Side-chain substitutions in a nanobody directed at a DUF5678 protein

The target is a DUF5678 domain-containing protein from Thermoprotei. Its binding site is a stretch of strand flanked by helices, where aromatic and aliphatic side chains lie among charged ones. All structures and binding effects described here are computed rather than measured, and they may be mistaken.

The target sequence is: MNKKIVAIKNVDEKLYRKFKALAALKGLSLGEAFNQALSLWINMSERVKVIEYLAVEEEAEANRRVYRELEDSLLKNYKDKYIAIAKGKFLGVFESRDEALDAVKRLKPRHAIITKVEPKKPRVIELGMSLFEVVR

The starting binder is a nanobody with the sequence: QVQLQESGGGLVQPGGSLRLSCAASGFTSSIAQERWYRQAPGEEREFVAFITIDTGLINYADSVKGRFTISRDNGKNTLYLQMNSLKPEDTAVYFCVAITKTARESWGQGTQVTVSS

In silico complex, binder last:
């Protein structure tokens, strides 16, 4: 196992004092305690990513269900307008993609559908940690 | 079904103000967005303003920006249009419209606004 010397800036002084005290109580060197903290943090971060991914997919499926339910009515009444769906809710009808995007951003959703109403399949556009589906 | 009733129209001098109300009844929890339109005699219906219910996004037609203010009292299910600095060209029948969560429209009967001498 390769060991390294590292220097870390901006460590919170109160937190570091507690860390040293707990390491001493457990009979661990600072290096041993630090390796245990790194392992725990990495394992928890990996589980959080899976939970976030599942939350995004659940939200996306709710939005797709709403879109499927409304598609015929939208094509009949609002051809060539824009719509937005987020958090399982139809948000309204808009004159531009930017207006629809503004409505979606106010909810800060994990996923949204923003589309021009026309008889085409949706396309997914990824924006950071959020997914926006665009129907062409 | 959603039913809409406008009120607050009338005759006003140029530069004056009016506040229109639109009371919604029926299945009001189904409303996703509300809009104001207006129609002058012999003209097509013109968009004035909208508000989205769940997100509170507001937008205006260019011809009314800075003079008109849309708002909503969610507890009363009532939409408002505050119209200031009124001009003769604002003379029209004003309609409120509710767009439901199923993308269907309900229209009010309209209220007359007349801006004259």
């Amino acid at each position: 196992m390769n060991k390294k010397i590292v220097a870390i800036k901006n460590v919170d002084e109160k937190l570091y004092r507690k860390f040293k005290a707990l390491a001493a109580l457990k009979g661990l060197s600072l290096g041993e305690a630090f390796n245990q903290a790194l392992s725990l943090w990495i394992n928890m971060s990996e589980r959080v990513k899976v939970i976030e991914y599942l939350a995004v997919e659940e939200e996306a499926e709710a939005n797709r269900r709403v879109y499927r339910e409304l598609e015929d009515s939208l094509l009949k009444n609002y051809k060539d307008k824009y719509i937005a769906i987020a958090k399982g809710k139809f948000l309204g009808v808009f004159e531009s993609r930017d207006e629809a995007l503004d409505a979606v951003k106010r909810l800060k959703p994990r996923h949204a559908i923003i589309t021009k109403v026309e008889p085409k399949k949706p396309r997914v556009i990824e924006l950071g940690m959020s997914l926006f589906e665009v129907v062409r | 079904q959603v039913q809409l009733q406008e009120s607050g129209g009338g005759l006003v001098q140029p530069g004056g103000s009016l506040r229109l109300s639109c009371a919604a009844s029926g299945f009001t929890s189904s409303i996703a967005q509300e809009r104001w339109y207006r129609q002058a005699p012999g003209e097509e219906r013109e968009f004035v303003a909208f508000i989205t219910i769940d997100t509170g996004l507001i937008n205006y037609a260019d011809s009314v920006k800075g003079r008109f203010t849309i708002s909503r009292d969610n507890g009363k299910n009532t939409l408002y249009l505050q119209m200031n600095s009124l001009k003769p060209e604002d003379t029209a029948v004003y309609f409120c419209v509710a767009i439901t969560k199923t993308a269907r429209e309900s229209w009010g009967q309209g209220t007359q606004v007349t801006v004259s001498s």

Residues are numbered sequentially along each chain, not by an antibody scheme. Of the binder's three loops, CDR1 meets the target strand from Phe90 to Val93, CDR2 covers Phe94 and the helix bearing Arg106, and CDR3 reaches Leu74 and Tyr78. Each variant is made from the best design so far, the current lead, and compared with it.

The first substitution is T55S in CDR2, where threonine contacts target Leu91, Ala103, Arg106 and Leu107. With T55S present, the binder's hold is predicted to loosen. The variant cannot be placed reliably, so the role of the missing methyl group is uncertain.

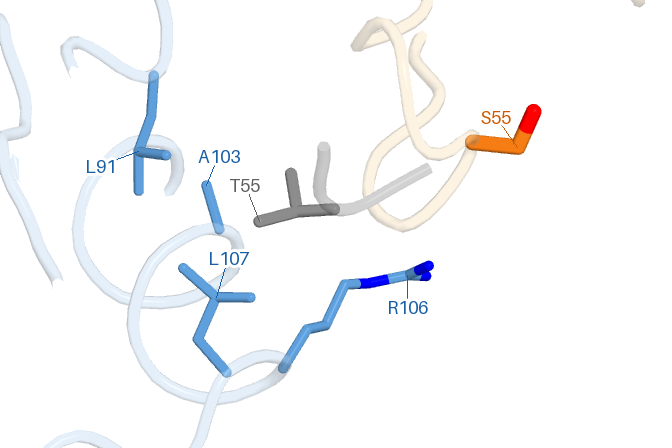
T55S overlaid on the earlier pose near target Leu91, Ala103, Arg106 and Leu107, with the old side chain gray, the new one orange and target residues blue. The close-ups each come from a single predicted structure, whose polar contacts are dashed; only those that persist from model to model count as bonds in the text.

I99M replaces a CDR3 isoleucine that rests against target Tyr78 and Val93. When binding is computed, the result is a loss relative to the current lead. No dependable pose emerges, though flexible methionine may fit less well than branched isoleucine.

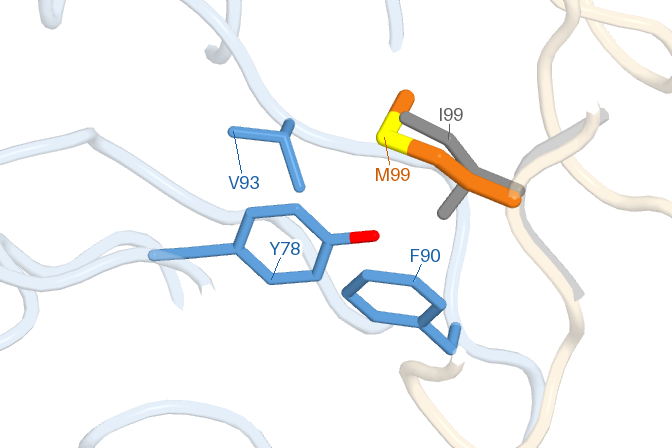
I99M beside target Tyr78, Phe90 and Val93.

F50Y adds a hydroxyl to a CDR2 ring lying against target Phe94 and Glu99. The calculations indicate that it strongly favors complex formation, and the variant becomes the current lead. Tyr50 keeps the packing and hydrogen-bonds to Glu99, while binder Asn59 loses its bond to that residue. The gain probably comes from presenting a donor to the carboxylate on a ring that is already well seated.

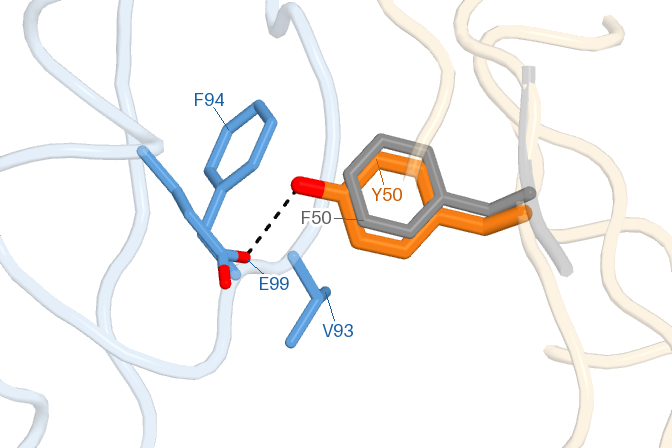
F50Y beside target Val93, Phe94 and Glu99.

I99M is tried again in this background, where the isoleucine touches target Tyr78, Phe90 and Val93. Carrying it, the binder is predicted to bind far worse than the current lead. Methionine retains Tyr78 and Val93 but loses Phe90, suggesting that shape matters here as well as hydrophobicity.

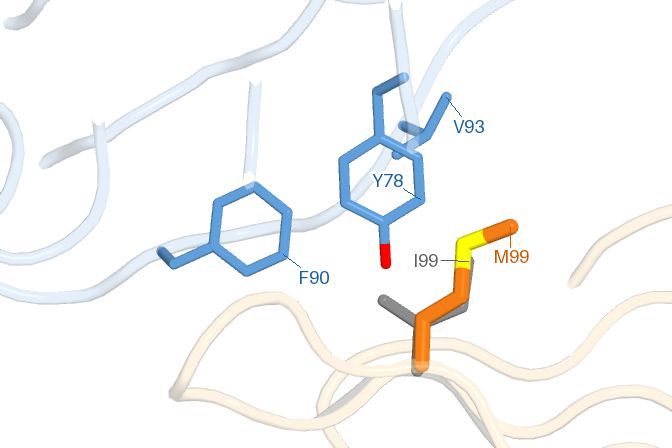
I99M with target Tyr78, Phe90 and Val93.

D54S removes a CDR2 carboxylate that only grazes target Lys89 and Leu107. With serine present, the hold is expected to loosen. Ser54 makes little contact, and binder Thr52 and Thr55 lose their packing against target Phe94 and Leu91, respectively. A peripheral residue may thus help position its loop.

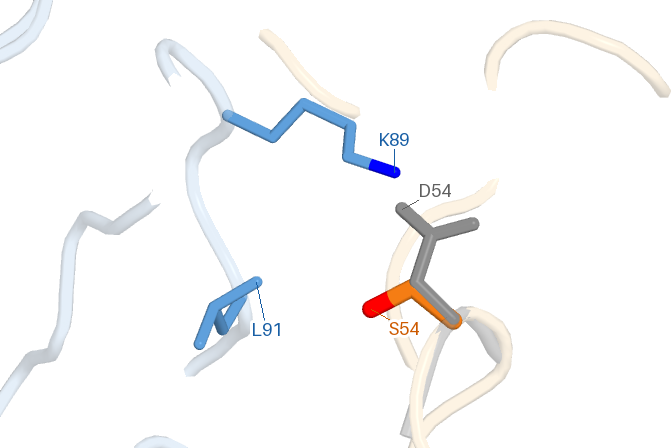
D54S near target Lys89 and Leu91.

The next variant combines R35Y in CDR1 with I99M, T100S and R104F in CDR3. Arg35 bonds to the target's Val93 backbone and pairs with Glu95, Ile99 sits as before, and Thr100 and Arg104 make only glancing contact. Computed binding shows a large loss, with no trustworthy pose. I99M is already unfavorable alone, but its share here cannot be separated.

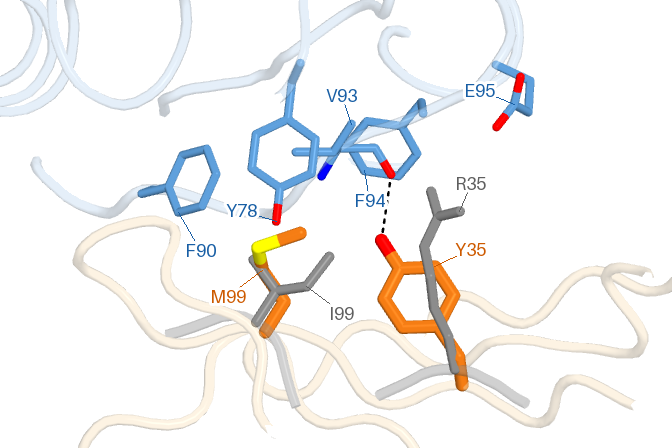
I99M and R35Y among target Tyr78, Phe90, Val93, Phe94 and Glu95.

T55S now returns with L57Y in CDR2. Thr55 has its original contacts, and Leu57 lies against target Phe94, Asp102, Ala103 and Arg106. The calculations indicate that the pair favors complex formation, and both are carried forward. Ser55 keeps Leu107 and the backbone bond to Arg106, while Tyr57 exchanges Phe94 for target Glu99, against which binder Tyr50 stops packing. Binder Asp54 gains a salt bridge to Lys89, and Asn59 regains its bond to Glu99. The benefit may lie in a resettling of the whole loop.

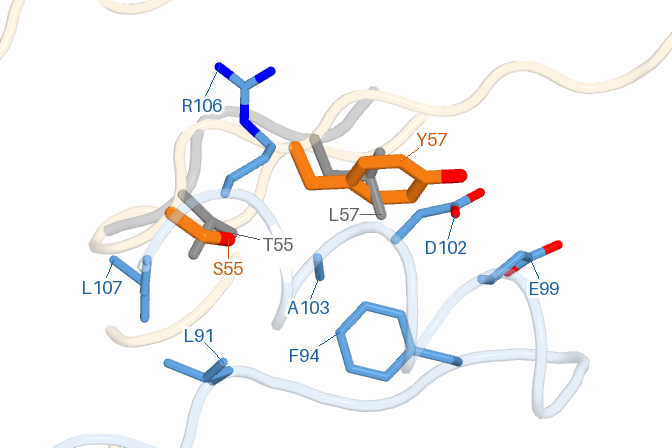
L57Y and T55S near target Phe94, Glu99, Asp102, Ala103, Arg106 and Leu107.

D54E and A103H lengthen the acid paired with target Lys89 and enlarge a CDR3 alanine that touches target Leu74 and Phe90 and bonds through its backbone to Asn77. Carrying both, the binder is predicted to bind far worse. Glu54 keeps the salt bridge, and His103 spreads across target Leu70, Ser73, Leu74, Tyr78 and Phe90, but binder Ile99 loses Tyr78. Histidine may crowd its neighbors in this version of the loop; broader contact need not mean a better fit.

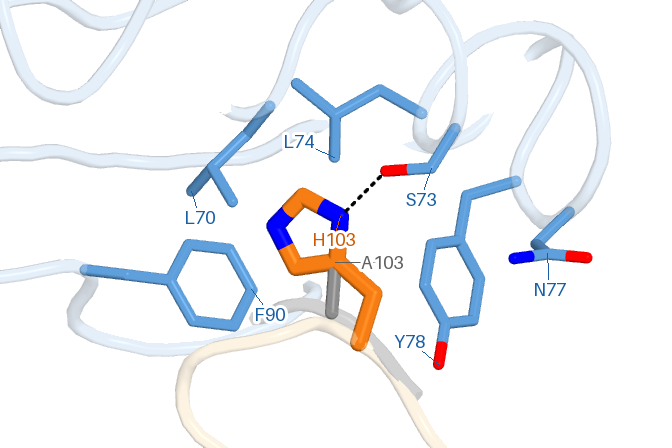
A103H among target Leu70, Ser73, Leu74, Asn77, Tyr78 and Phe90.

D54E and A103H are next joined by K101G and T102R, at CDR3 positions that merely brush target Leu70 and, respectively, Phe90 and Ser73. With all four present, the predicted hold tightens, making this the current lead. Arg102 forms a salt bridge with target Glu69 and leans on Leu70, the backbones of binder residues 101 to 103 bond to Ser73, and Glu54 lies against Lys89 and Leu91. Some contacts lapse, including the bridge from binder Arg35 to Glu95. K101G and T102R together rescue the preceding pair, perhaps because glycine lets the loop bend while arginine anchors it.

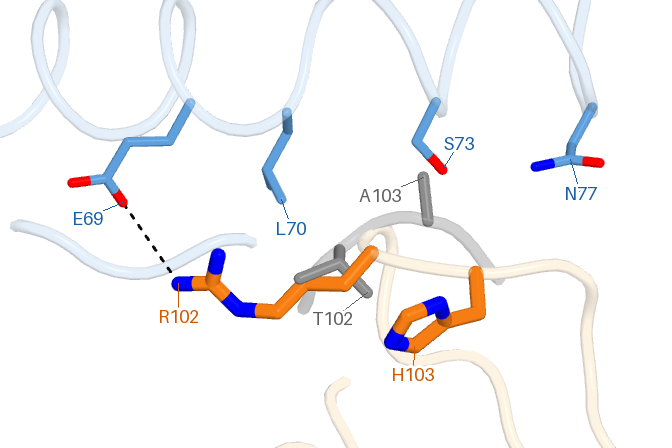
A103H and T102R near target Glu69, Leu70, Ser73 and Asn77, with the earlier binder overlaid on the variant's pose.

S55A strips the hydroxyl from a serine that bonds to the target's Ala103 backbone and touches Arg106 and Leu107. The computed result is parity with the current lead, which keeps serine. Alanine preserves the Leu107 contact and the backbone bond to Arg106, so the hydroxyl appears dispensable.

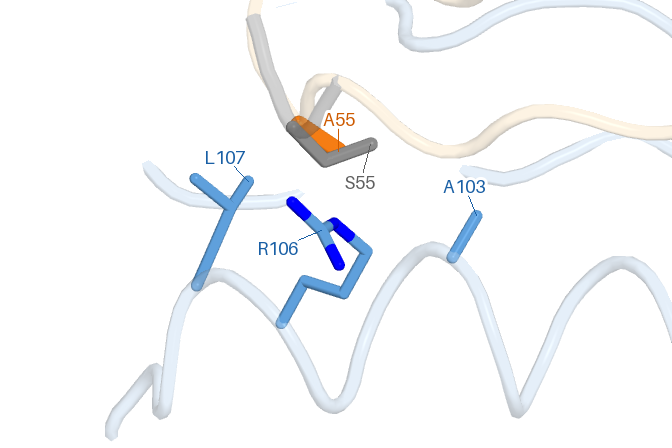
S55A beside target Ala103, Arg106 and Leu107.

R35K, G56R, T100V and R104I span all three loops. Arg35 bonds to the target's Val93 backbone, Arg104 rests on Asn77, and Gly56 and Thr100 skim Arg106 and Phe90. The calculations indicate that the set strongly disfavors complex formation. Without a reliable pose, no single cause can be identified.

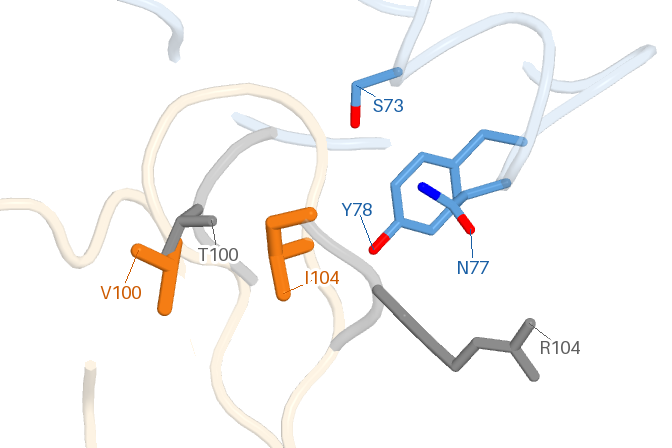
R104I and T100V overlaid on the earlier pose near target Ser73, Asn77 and Tyr78.

E105Y replaces the CDR3 glutamate that hydrogen-bonds to target Tyr78. Carrying it, the binder is expected to bind far worse. Its placement is uncertain, but a bulky phenol is plausibly a poor replacement for a carboxylate that accepts a bond from the target's hydroxyl.

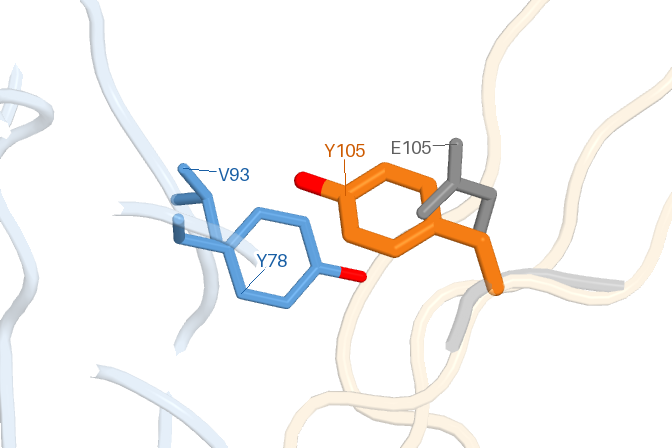
E105Y overlaid on the earlier pose near target Tyr78 and Val93.

S55Q and R104T alter the serine beside target Ala103, Arg106 and Leu107 and the arginine lying on Asn77. With both present, the modelled hold loosens. Gln55 reaches target Leu91 but gives up Arg106, including the backbone bond, while Thr104 hydrogen-bonds to Asn77. Losing Arg106 may outweigh these gains, although neither substitution is isolated.

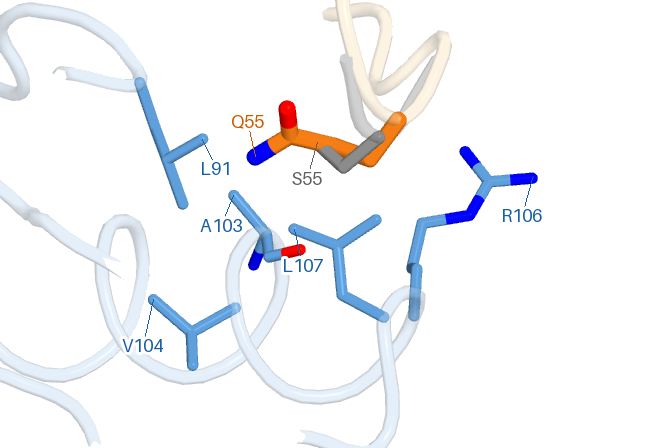
S55Q among target Leu91, Ala103, Arg106 and Leu107.

Another variant carries E54L, G56E, G101D and R102L. Glu54 contacts target Lys89 and Leu91, Gly56 lies near Arg106, Gly101 bonds to Ser73, and Arg102 engages Glu69, Leu70 and Ser73. Computed binding shows a large loss relative to the current lead. Leu54 adds target Leu107, Glu56 stays peripheral, Asp101 meets Phe90, and Leu102 finds no lasting partner. The Glu69 salt bridge and the backbone bonds to Ser73 disappear, which probably contributes.

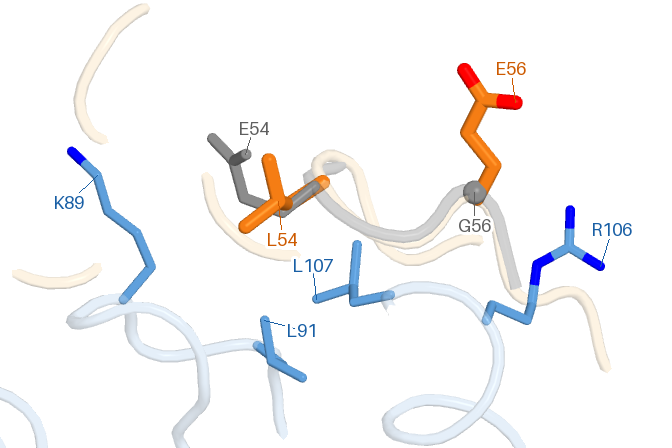
E54L and G56E near target Lys89, Leu91, Arg106 and Leu107.

Y50F, E54D and H103A restore starting residues, alongside G101R. In the current lead, Tyr50 bonds to target Glu99, Glu54 touches Lys89 and Leu91, and Gly101 and His103 bond to Ser73. The calculations indicate that the combination disfavors complex formation. Asp54 pairs with Lys89 and binder Ala103 regains Leu74 and Phe90, but Phe50 cannot bond to Glu99, and Arg101 brings a like charge close to Lys89. These changes, with the loss of the bonds to Ser73, could each play a part.

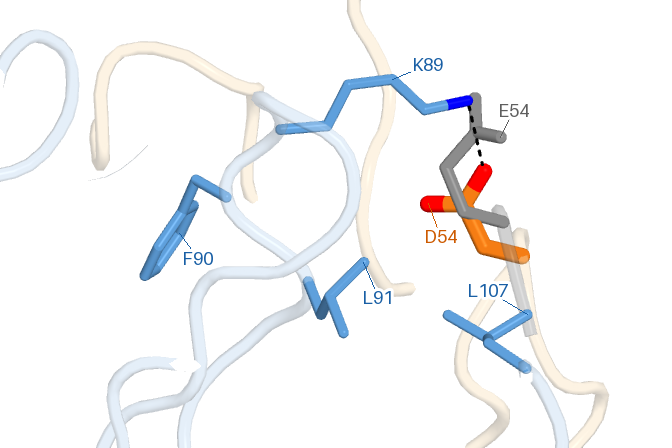
E54D beside target Lys89, Phe90, Leu91 and Leu107.

A32D and Q33W in CDR1 come with S55W and H103Y. Ala32 sits on target Phe90 and Leu91, Gln33 on Gly92 and the Val93 backbone, Ser55 against Arg106 and Leu107, and His103 by Ser73. Carrying these substitutions, the binder is predicted to bind far worse and has no well-defined pose. Charge against a hydrophobic patch and excess bulk are possible, unseparated causes.

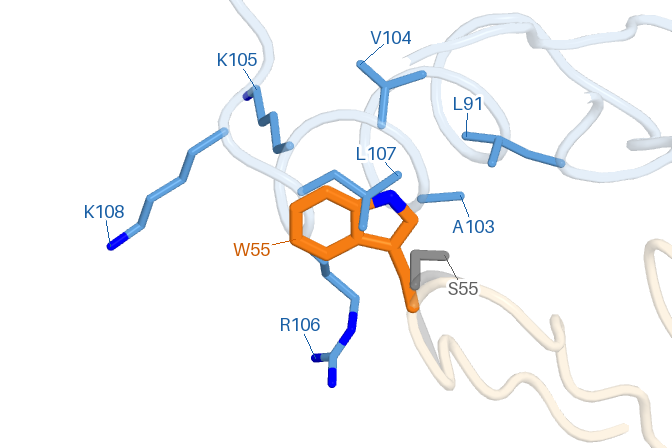
S55W overlaid on the earlier pose near target Leu91, Ala103, Arg106 and Leu107.

Y57L restores leucine where tyrosine covers target Asp102, Ala103 and Arg106. With leucine present, the hold is expected to stay about the same, and the current lead is retained. Leucine covers the same residues, suggesting that this background needs nonpolar bulk here but not a ring.

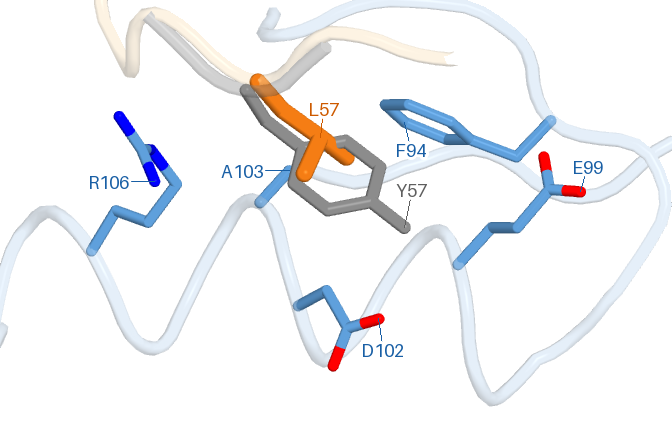
Y57L near target Phe94, Glu99, Asp102, Ala103 and Arg106.

Y57H alters that same tyrosine, together with T100M, G101L and R102M. Thr100 grazes target Phe90, Gly101 and Arg102 bond to Ser73, and Arg102 also pairs with Glu69. The computed result is a large loss. His57 keeps the tyrosine's contacts and Leu101 and Met102 both reach target Leu70, but CDR3 loses its polar links to Glu69, Ser73 and Tyr78. Hydrophobic contact apparently does not compensate.

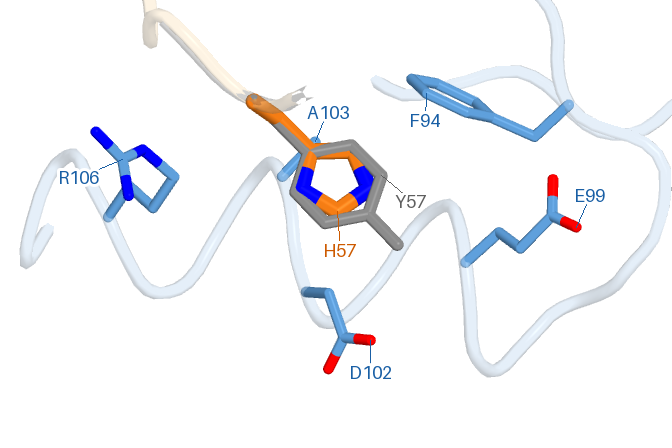
Y57H near target Phe94, Glu99, Asp102, Ala103 and Arg106.

The best design overall carries F50Y, D54E, T55S, L57Y, K101G, T102R and A103H. Its interface is modelled with confidence, and it is predicted to bind far better than the starting nanobody.

Its sequence is: QVQLQESGGGLVQPGGSLRLSCAASGFTSSIAQERWYRQAPGEEREFVAYITIESGYINYADSVKGRFTISRDNGKNTLYLQMNSLKPEDTAVYFCVAITGRHRESWGQGTQVTVSS

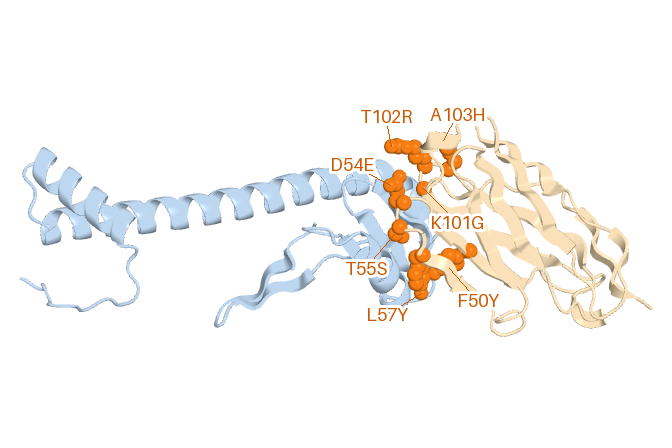
The final complex, with the target pale blue, the binder pale orange and side chains that differ from the start as orange spheres.

The predictions favor a binder that covers the central strand and makes polar links to the helices on either side. The clearest single preference is tyrosine at binder position 50, resting on target Phe94 and bonding to Glu99. Elsewhere in CDR2, they favor an acid at 54, a small residue such as serine or alanine at 55, and tyrosine or leucine at 57. Binder Ala32, Gln33 and Arg35 hold the strand, although they are varied only in groups.

In CDR3, the predictions favor branched Ile99 and acidic Glu105 against target Tyr78, with Gly101 and Arg102 accompanying His103 so that the loop engages Ser73 and Glu69. They argue against methionine at 99, tyrosine at 105 and serine at 54, and against combinations that put large residues at 55 or trade the polar links of CDR3 for hydrophobic bulk. These preferences depend on context, since substitutions disfavored in one setting can belong to a better design once their neighbors change.